# Fitting a nanobody to Pseudoroseomonas glutathione peroxidase

How does a binder cover a greasy patch without leaving the polar groups around it unsatisfied? This site on glutathione peroxidase from Pseudoroseomonas poses that problem, with hydrophobic side chains beside exposed backbone and charges of both signs.

Target sequence: MSTDTPPDRLSSNPKSPHYDAAAIERGVGVRFKGVEKNNVDEYCVSEGWVRLTLGNSVDRKGNPMTMKLQGTVEPYFRDAG

Starting nanobody: QVQLVETGGGLVQAGGSLRLSCATSGFNFNFNRMGWYRQAPGKERELVASISGGGSTKYADSVKGRFTISRDNAKNTISLEMNSLKPDDTAVYYCNIRYGRSPSGQNWGQGTQVTVSS

Backbone model:
């Protein structure tokens, strides 16, 4: 069975070195500790973390507020499922 | 749970303009291409425009030059600016996540009606 999975690390920020336009084009879902996380802006499978945006909250400079959580990360392409 | 809420539809005369908005929640907005779709009575739902997480856009031939899709990643919204509207644009308009060439089949909202009179 072929395993077609997203990159080990993926950022939704176009300026990040971990941005991957081809993966974004296909759609990427992220399960974290077995649970779908719906607001991930970056993850890393090998280091075991996700970075979540906190709804529509922004800091004083207008940047999205984020939180990094450690745990098992399972990204998947939405078009494969 | 994925939510998609379309607003901004209405009745407009031919040649007029409307701006549709789609509020989203419950999914990884920034990792996904989004699309606007429409469905006229008796017809299949069709893609109108799509936009990637990085801002790359594509349009159906029937709306090129008249419609503009945009996204606001801070608000998790997409918009469709519709200019030079024609009676043939009359339809219910929906937003959805776009997986490659296909929309998510399970997450359709109620849509917003656009009616273009002559």
């Amino acid at each position: 069975m072929s395993t077609d999975t997203p990159p080990d690390r993926l950022s939704s920020n176009p300026k990040s070195p971990h941005y991957d336009a081809a993966a974004i084009e296909r759609g990427v879902g992220v399960r974290f500790k077995g649970v779908e996380k719906n607001n991930v802006d970056e993850y890393c499978v090998s280091e075991g973390w996700v970075r979540l945006t906190l709804g529509n909250s922004v800091d004083r400079k207008g940047n999205p507020m984020t939180m990094k959580l450690q745990g098992t990360v399972e990204p998947y392409f939405r078009d494969a499922g | 749970q994925v939510q998609l809420v379309e607003t901004g539809g209405g009745l407009v005369q031919a040649g007029g303009s409307l701006r549709l908005s789609c509020a989203t929640s419950g999914f990884n907005f920034n990792f996904n291409r989004m699309g606007w779709y429409r469905q006229a009575p008796g017809k299949e739902r069709e893609l109108v425009a799509s936009i990637s997480g990085g801002g790359s856009t594509k349009y159906a031939d029937s709306v090129k030059g008249r419609f503009t899709i945009s996204r606001d990643n801070a608000k998790n919204t997409i918009s469709l600016e519709m200019n030079s509207l024609k009676p043939d644009d009359t339809a219910v308009y929906y937003c959805n996540i776009r997986y490659g060439r296909s929309p998510s089949g399970q997450n359709w909202g109620q849509g917003t009606q656009v009616t273009v009179s002559s």

Every structure and outcome here is a computed view of the interface, and none is a laboratory measurement.

Initially, binder F31 in the CDR1 loop nestles among target residues including L10, I24, V28, V30, V40 and Y43, while binder R33 forms a salt bridge with target E25. Each design modifies the baseline, the best sequence so far. Numbering is sequential along each chain, and residues belong to the binder unless marked as the target's.

## The loops facing target I24 and E25

N32 grazes target I24, G27, V28 and R78, and G100 in CDR3 skims target E25 and R26. What does N32P/G100S do to affinity?

Prediction: Reduces it, so the starting sequence stays. No reliable pose emerges. Proline may strain CDR1, or position 100 may need glycine's flexibility.

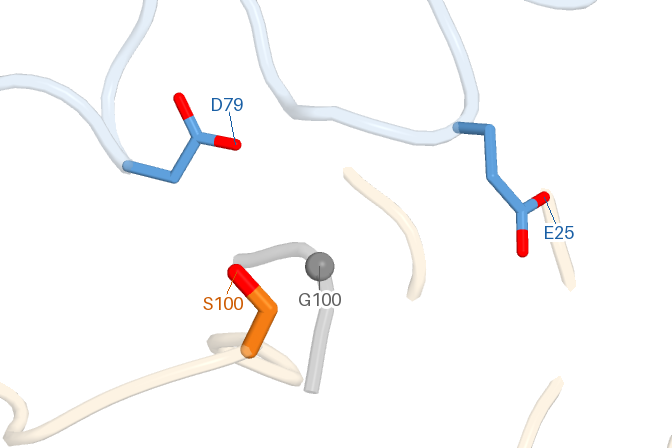
G100S is overlaid on the earlier pose near target E25 and D79, with the old residue gray, the new orange and the target blue. The close-ups each come from a single predicted structure, whose polar contacts are dashed; the text goes by what most predictions agree on, which may be fewer bonds.

In CDR2, S52 brushes target E25, and G53 brushes target Y19 and I24. Is binding increased, decreased or unchanged by S52R/G53K?

Prediction: Greatly increased, and this becomes the baseline. R52 forms a salt bridge with target E25, hydrogen-bonds to target Y19 and lies against target A21 and I24. K53 hydrogen-bonds to target S12 and, through its backbone, to target Y19. F31 gains a backbone hydrogen bond with target V28. The longer side chains probably span a gap, though their contributions cannot be separated.

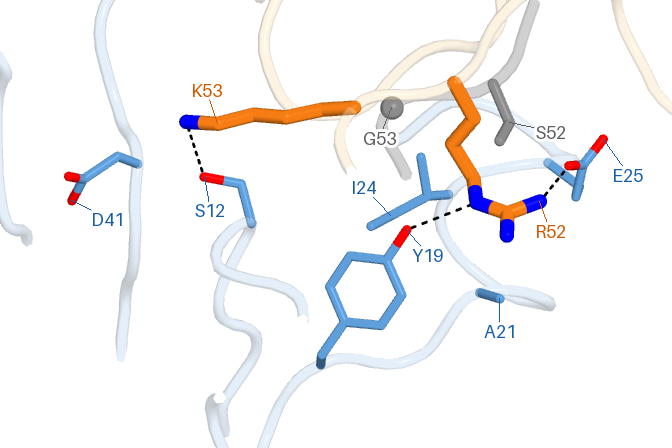
S52R/G53K is shown with target S12, Y19, A21, I24, E25 and D41.

N32 lightly touches target I24, G27, V28 and R78, while T57 in CDR2 has no lasting contact. For binding, is N32T/T57P one to keep or toss?

Prediction: Keep; binding improves, and both replacements join the baseline. T32 only grazes target I24 and G27, and P57 has no steady partner, so the contacts do not explain the gain.

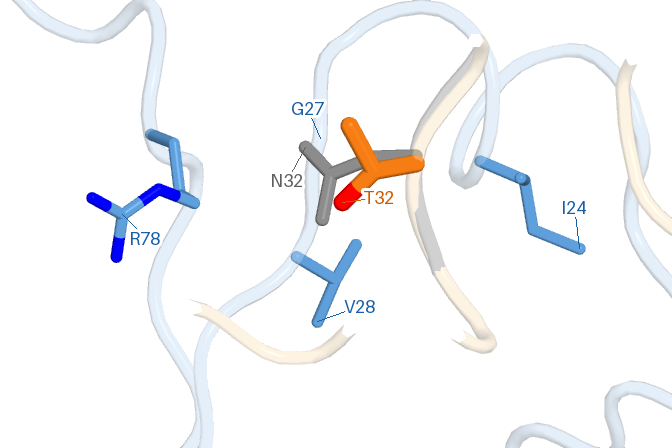
N32T is shown with target I24, G27, V28 and R78.

## Position 28 and the target backbone

N28 in CDR1 rests against target N38 and V40, hydrogen-bonding to the latter's backbone. Y99 in CDR3 covers target R26, G27, R78 and D79. How does N28D/Y99T look for binding?

Prediction: Poor; binding deteriorates sharply, and the baseline stands. The pose is uncertain. Threonine may be too small to replace the tyrosine ring, but this pair alone cannot assign blame.

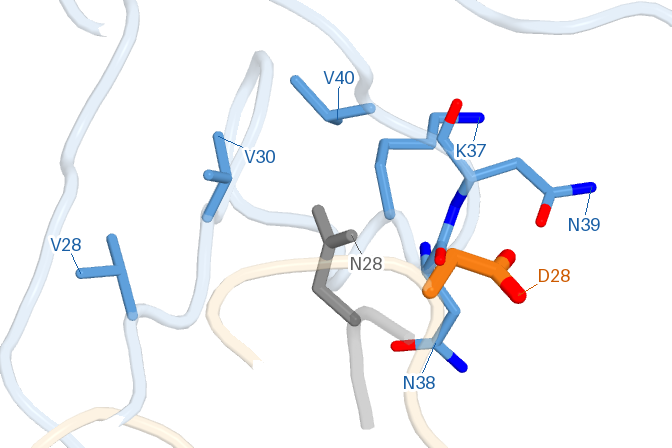
N28D is overlaid on the earlier pose near target V28, V30 and K37 to V40.

N28 holds the backbone of target V40, and K53 bonds to target S12 and Y19. Does N28I/K53R reduce binding?

Prediction: Yes, severely, and neither replacement stays. No dependable pose results. Isoleucine cannot make a side-chain hydrogen bond, and arginine's broader tip may fit poorly where lysine sits.

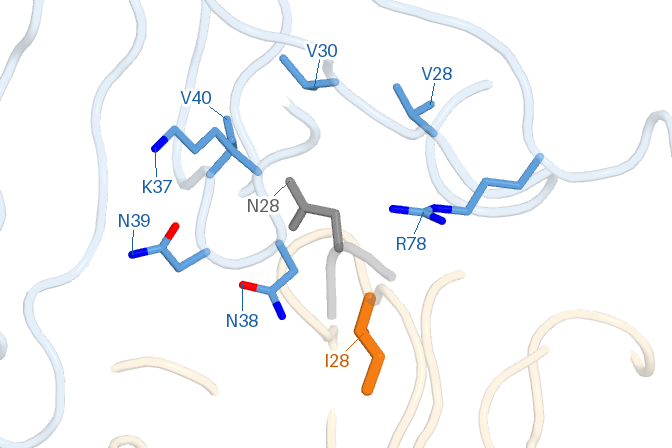
N28I is shown with target V28, V30, K37 to V40 and R78.

N28 meets target N38 and V40, while R52 engages target Y19, A21, I24 and E25. Does N28T/R52S impair binding?

Prediction: Yes, badly, so the baseline holds. T28 hydrogen-bonds to the backbone of target V30 and K37 instead, and S52 merely brushes target I24. N30 also loses its hold on target V40 and D41. Both the missing salt bridge and the rearranged CDR1 contacts may contribute.

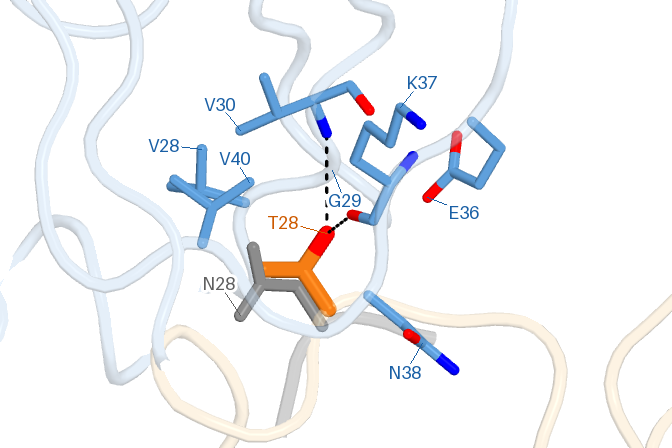
N28T is shown with target V28, G29, V30, E36, K37, N38 and V40.

## The hydrophobic patch and its borders

G26 in CDR1 skims target N38 and R78, and G54 in CDR2 skims target P14 and Y19. What does G26A/G54A do to affinity?

Prediction: Reduces it greatly, and the pair is dropped. The A26 backbone hydrogen-bonds to target R78 and A54 presses on target P14, but R52 loses target Y19, A21 and I24. Even added methyl groups may shift the loops enough to cost more than they gain.

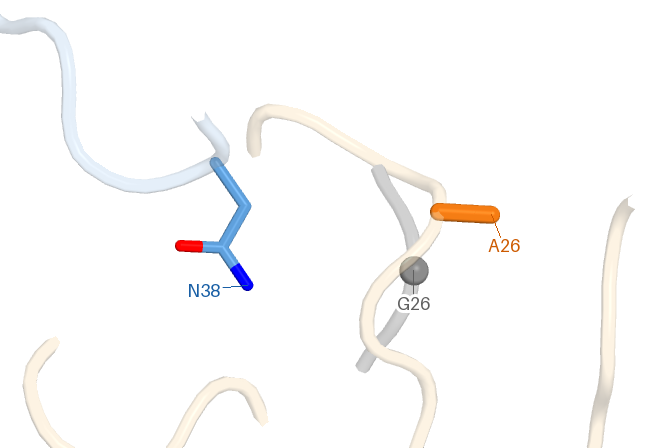
G26A is shown with target N38.

F27 grazes target N38 and R78, while F31 fills the hydrophobic patch. Is binding increased, decreased or unchanged by F27Q/F31H?

Prediction: Greatly decreased, so both phenylalanines stay. The binder has no trustworthy placement. Polar histidine probably suits the patch's leucine, isoleucine and valines poorly, although F27Q may also hurt.

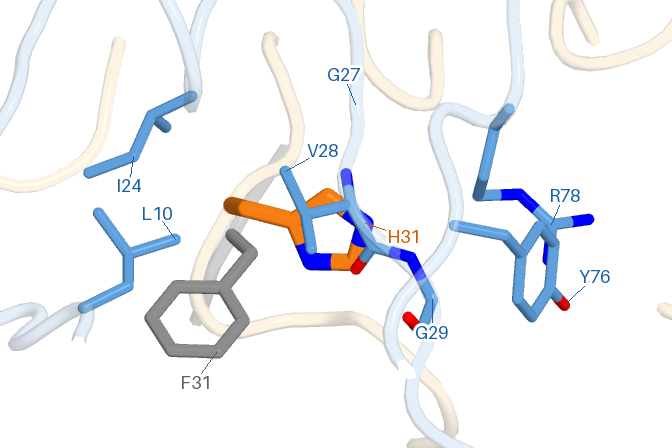
F31H is overlaid on the earlier pose near target L10, I24, G27 to G29, Y76 and R78.

G26 lies at the fringe of target N38 and R78, and G54 at that of target P14 and Y19. Is G26V/G54E one to keep or toss?

Prediction: Toss; binding worsens drastically. The pose is unresolved. One or both positions may need glycine's small size or its unusual backbone angles.

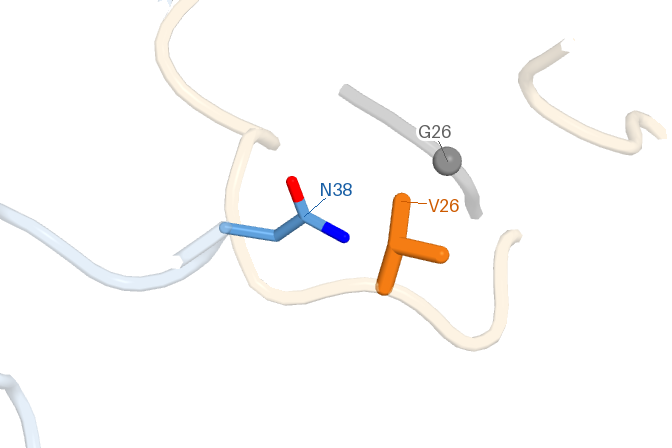
G26V is overlaid on the earlier pose near target N38.

## CDR3 and the polar rim

N28 contacts target N38 and V40, while R98 in CDR3 only brushes target E25. How does N28D/R98D look for binding?

Prediction: Promising; binding improves, and this is the new baseline. D28 and D98 keep their predecessors' contacts, while Y99 loses target G27 and G100 loses a backbone hydrogen bond with target E25. These contacts leave the gain unexplained. Aspartate's acceptance here does suggest that Y99T is the liability in N28D/Y99T.

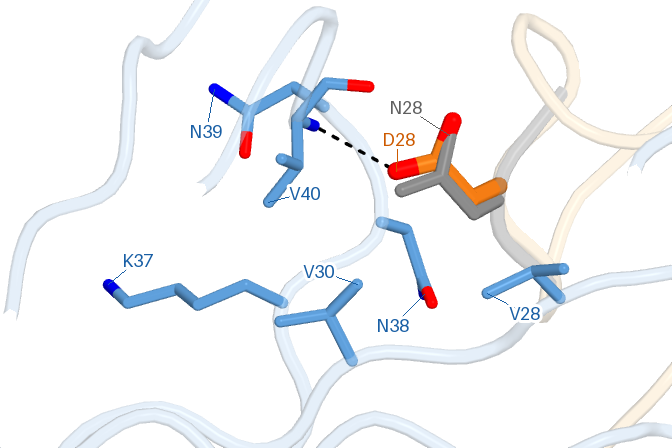
N28D is shown with target V28, V30 and K37 to V40.

Y99 lies against target R26, R78 and D79, and R101 forms a salt bridge with that same aspartate. Does Y99M/R101P reduce binding?

Prediction: Yes, by a wide margin, and the baseline stands. Neither new residue keeps steady contact with the target. CDR3 probably needs the ring, the charge or both to grip this rim.

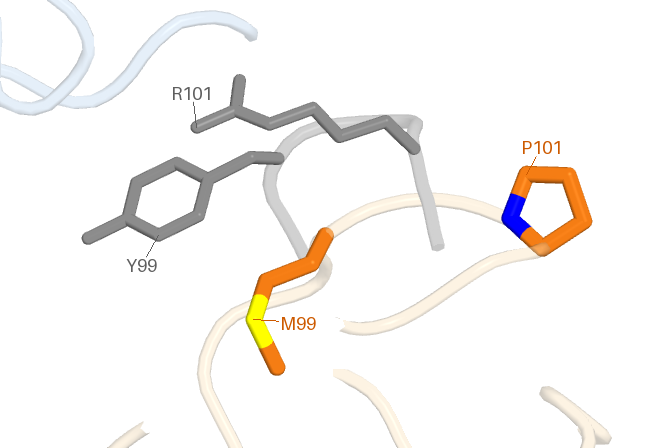
Y99M/R101P is shown with the old binder overlaid on the new pose and no target residue near enough to draw.

D28 bonds to the backbone of target V40, and K53 to target S12 and Y19. Does D28T/K53G impair binding?

Prediction: Yes, heavily, so neither replacement stays. T28 again switches to the backbone of target V30 and K37, G53 has no steady partner, and R52 loses target A21 and I24. Threonine may pull CDR1 out of position while removing lysine loosens CDR2.

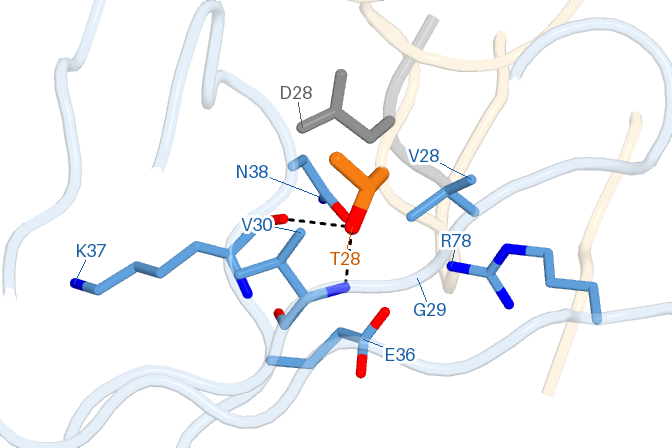
D28T is shown with target V28 to V30, E36 to N38 and R78.

G26 skims target N38 and R78, and F27 now leans on that arginine. What does G26L/F27M do to affinity?

Prediction: Reduces it steeply, leaving the baseline in place. No clear pose emerges. Leucine may crowd the loop, and methionine lacks a flat face to lay against arginine.

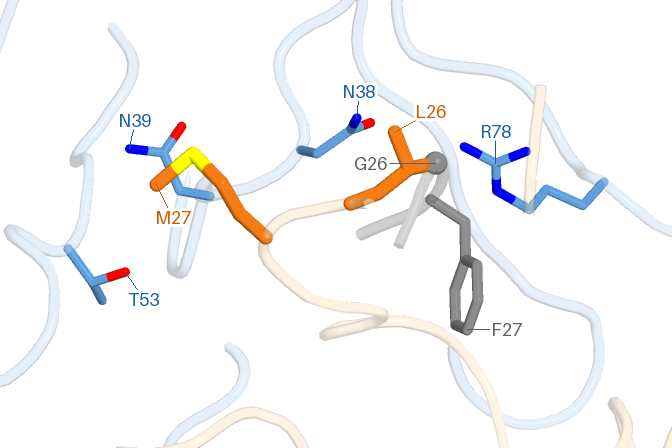
G26L/F27M is overlaid on the earlier pose near target N38, N39, T53 and R78.

K53 engages target S12 and Y19, and R101 pairs with target D79. Is binding increased, decreased or unchanged by K53R/R101M?

Prediction: Greatly decreased, and the design is set aside. The binder docks differently: R53 has no stable contact, and M101 occupies the patch that F31 fills in the baseline. Methionine's new contacts therefore seem to reflect a competing, poorer arrangement.

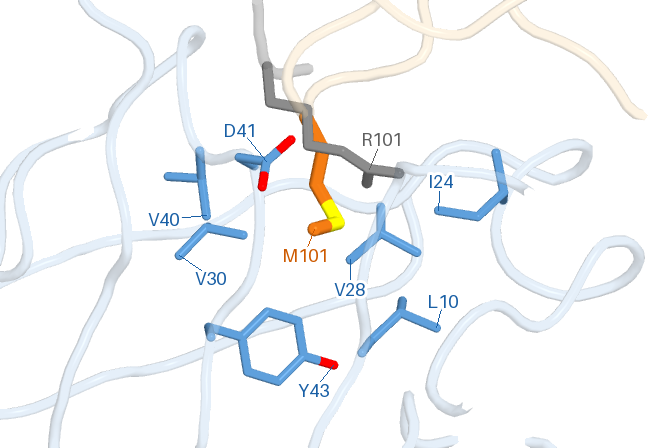
R101M is shown with target L10, I24, V28, V30, V40, D41 and Y43, the old binder overlaid on the new pose.

## The middle of CDR1

N30 hydrogen-bonds to the backbone of target V40 and touches target D41. R52 spans target Y19, A21, I24 and E25. Is N30P/R52H one to keep or toss?

Prediction: Toss; binding worsens greatly. There is no reliable pose. Proline cannot donate a hydrogen bond, and the shorter, mostly neutral histidine is unlikely to preserve the salt bridge.

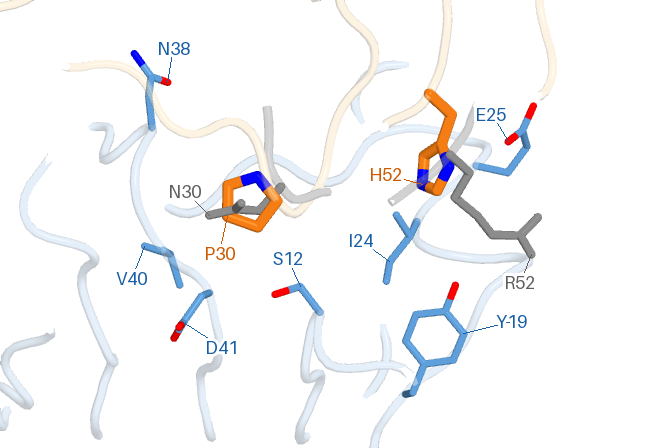
N30P/R52H is shown with target S12, Y19, I24, E25, N38, V40 and D41.

F29 hardly reaches target N38, and G54 grazes target P14 and Y19. How does F29L/G54M look for binding?

Prediction: Poor; binding deteriorates severely, and the baseline holds. The placement is uncertain. F29 may support its own loop's shape, or methionine may overfill the glycine's space.

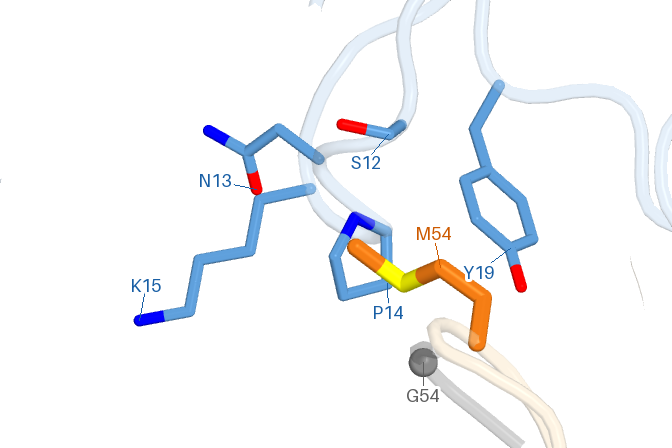
G54M is overlaid on the earlier pose near target S12 to K15 and Y19.

N30 holds target V40 and D41, while Y99 covers target R26, R78 and D79. Does N30L/Y99R reduce binding?

Prediction: Yes, sharply, so the pair is dropped. L30 still touches target D41 but lacks the hydrogen bond, and R99 only brushes target E25 and R78. Leucine cannot satisfy exposed backbone, and the target's arginines may repel R99.

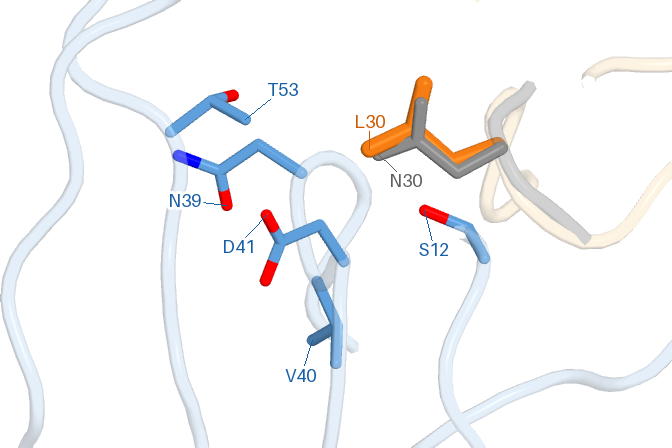
N30L is shown with target S12, N39, V40, D41 and T53.

F29 has only a glancing contact with target N38, as D98 does with target E25. Does F29M/D98L impair binding?

Prediction: Yes, greatly, and neither replacement is kept. No dependable pose results, and such faint contacts do not explain the loss. An effect on loop shape is possible.

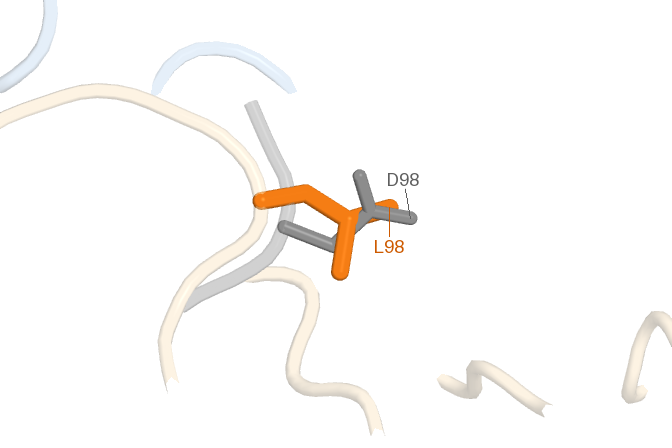
D98L is overlaid on the earlier pose, with no target residue near enough to draw.

## The whole interface

The best design carries N28D/N32T/S52R/G53K/T57P/R98D. It has a confidently modelled interface and is predicted to bind far better than the start.

Final sequence: QVQLVETGGGLVQAGGSLRLSCATSGFDFNFTRMGWYRQAPGKERELVASIRKGGSPKYADSVKGRFTISRDNAKNTISLEMNSLKPDDTAVYYCNIDYGRSPSGQNWGQGTQVTVSS

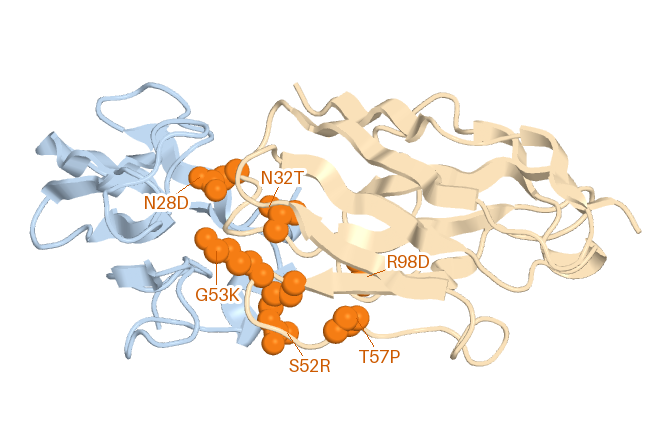
The final complex shows the target in pale blue, the binder in pale orange and the side chains that differ from the start as orange spheres.

What does this target want from a binder? The predictions favor a hydrophobic center with well-matched polar contacts around it. F31 supplies the nonpolar ring, while the short polar side chains of D28 and N30 suit the backbone at target V40. Long, positive R33 and R52 pair with target E25, K53 reaches target S12, and R101 pairs with target D79. Aromatic F27 and Y99 lie against target R78.

The predictions also favor retaining G26, F29 and G54, and carrying T32, P57 and D98, although these make little or no contact. They disfavor designs with threonine or isoleucine at 28, a nonpolar residue at 30, a polar ring at 31, a shorter residue at 52, arginine or glycine at 53, or the loss of Y99 or R101. Because every replacement comes paired with another, each single-position preference remains an inference.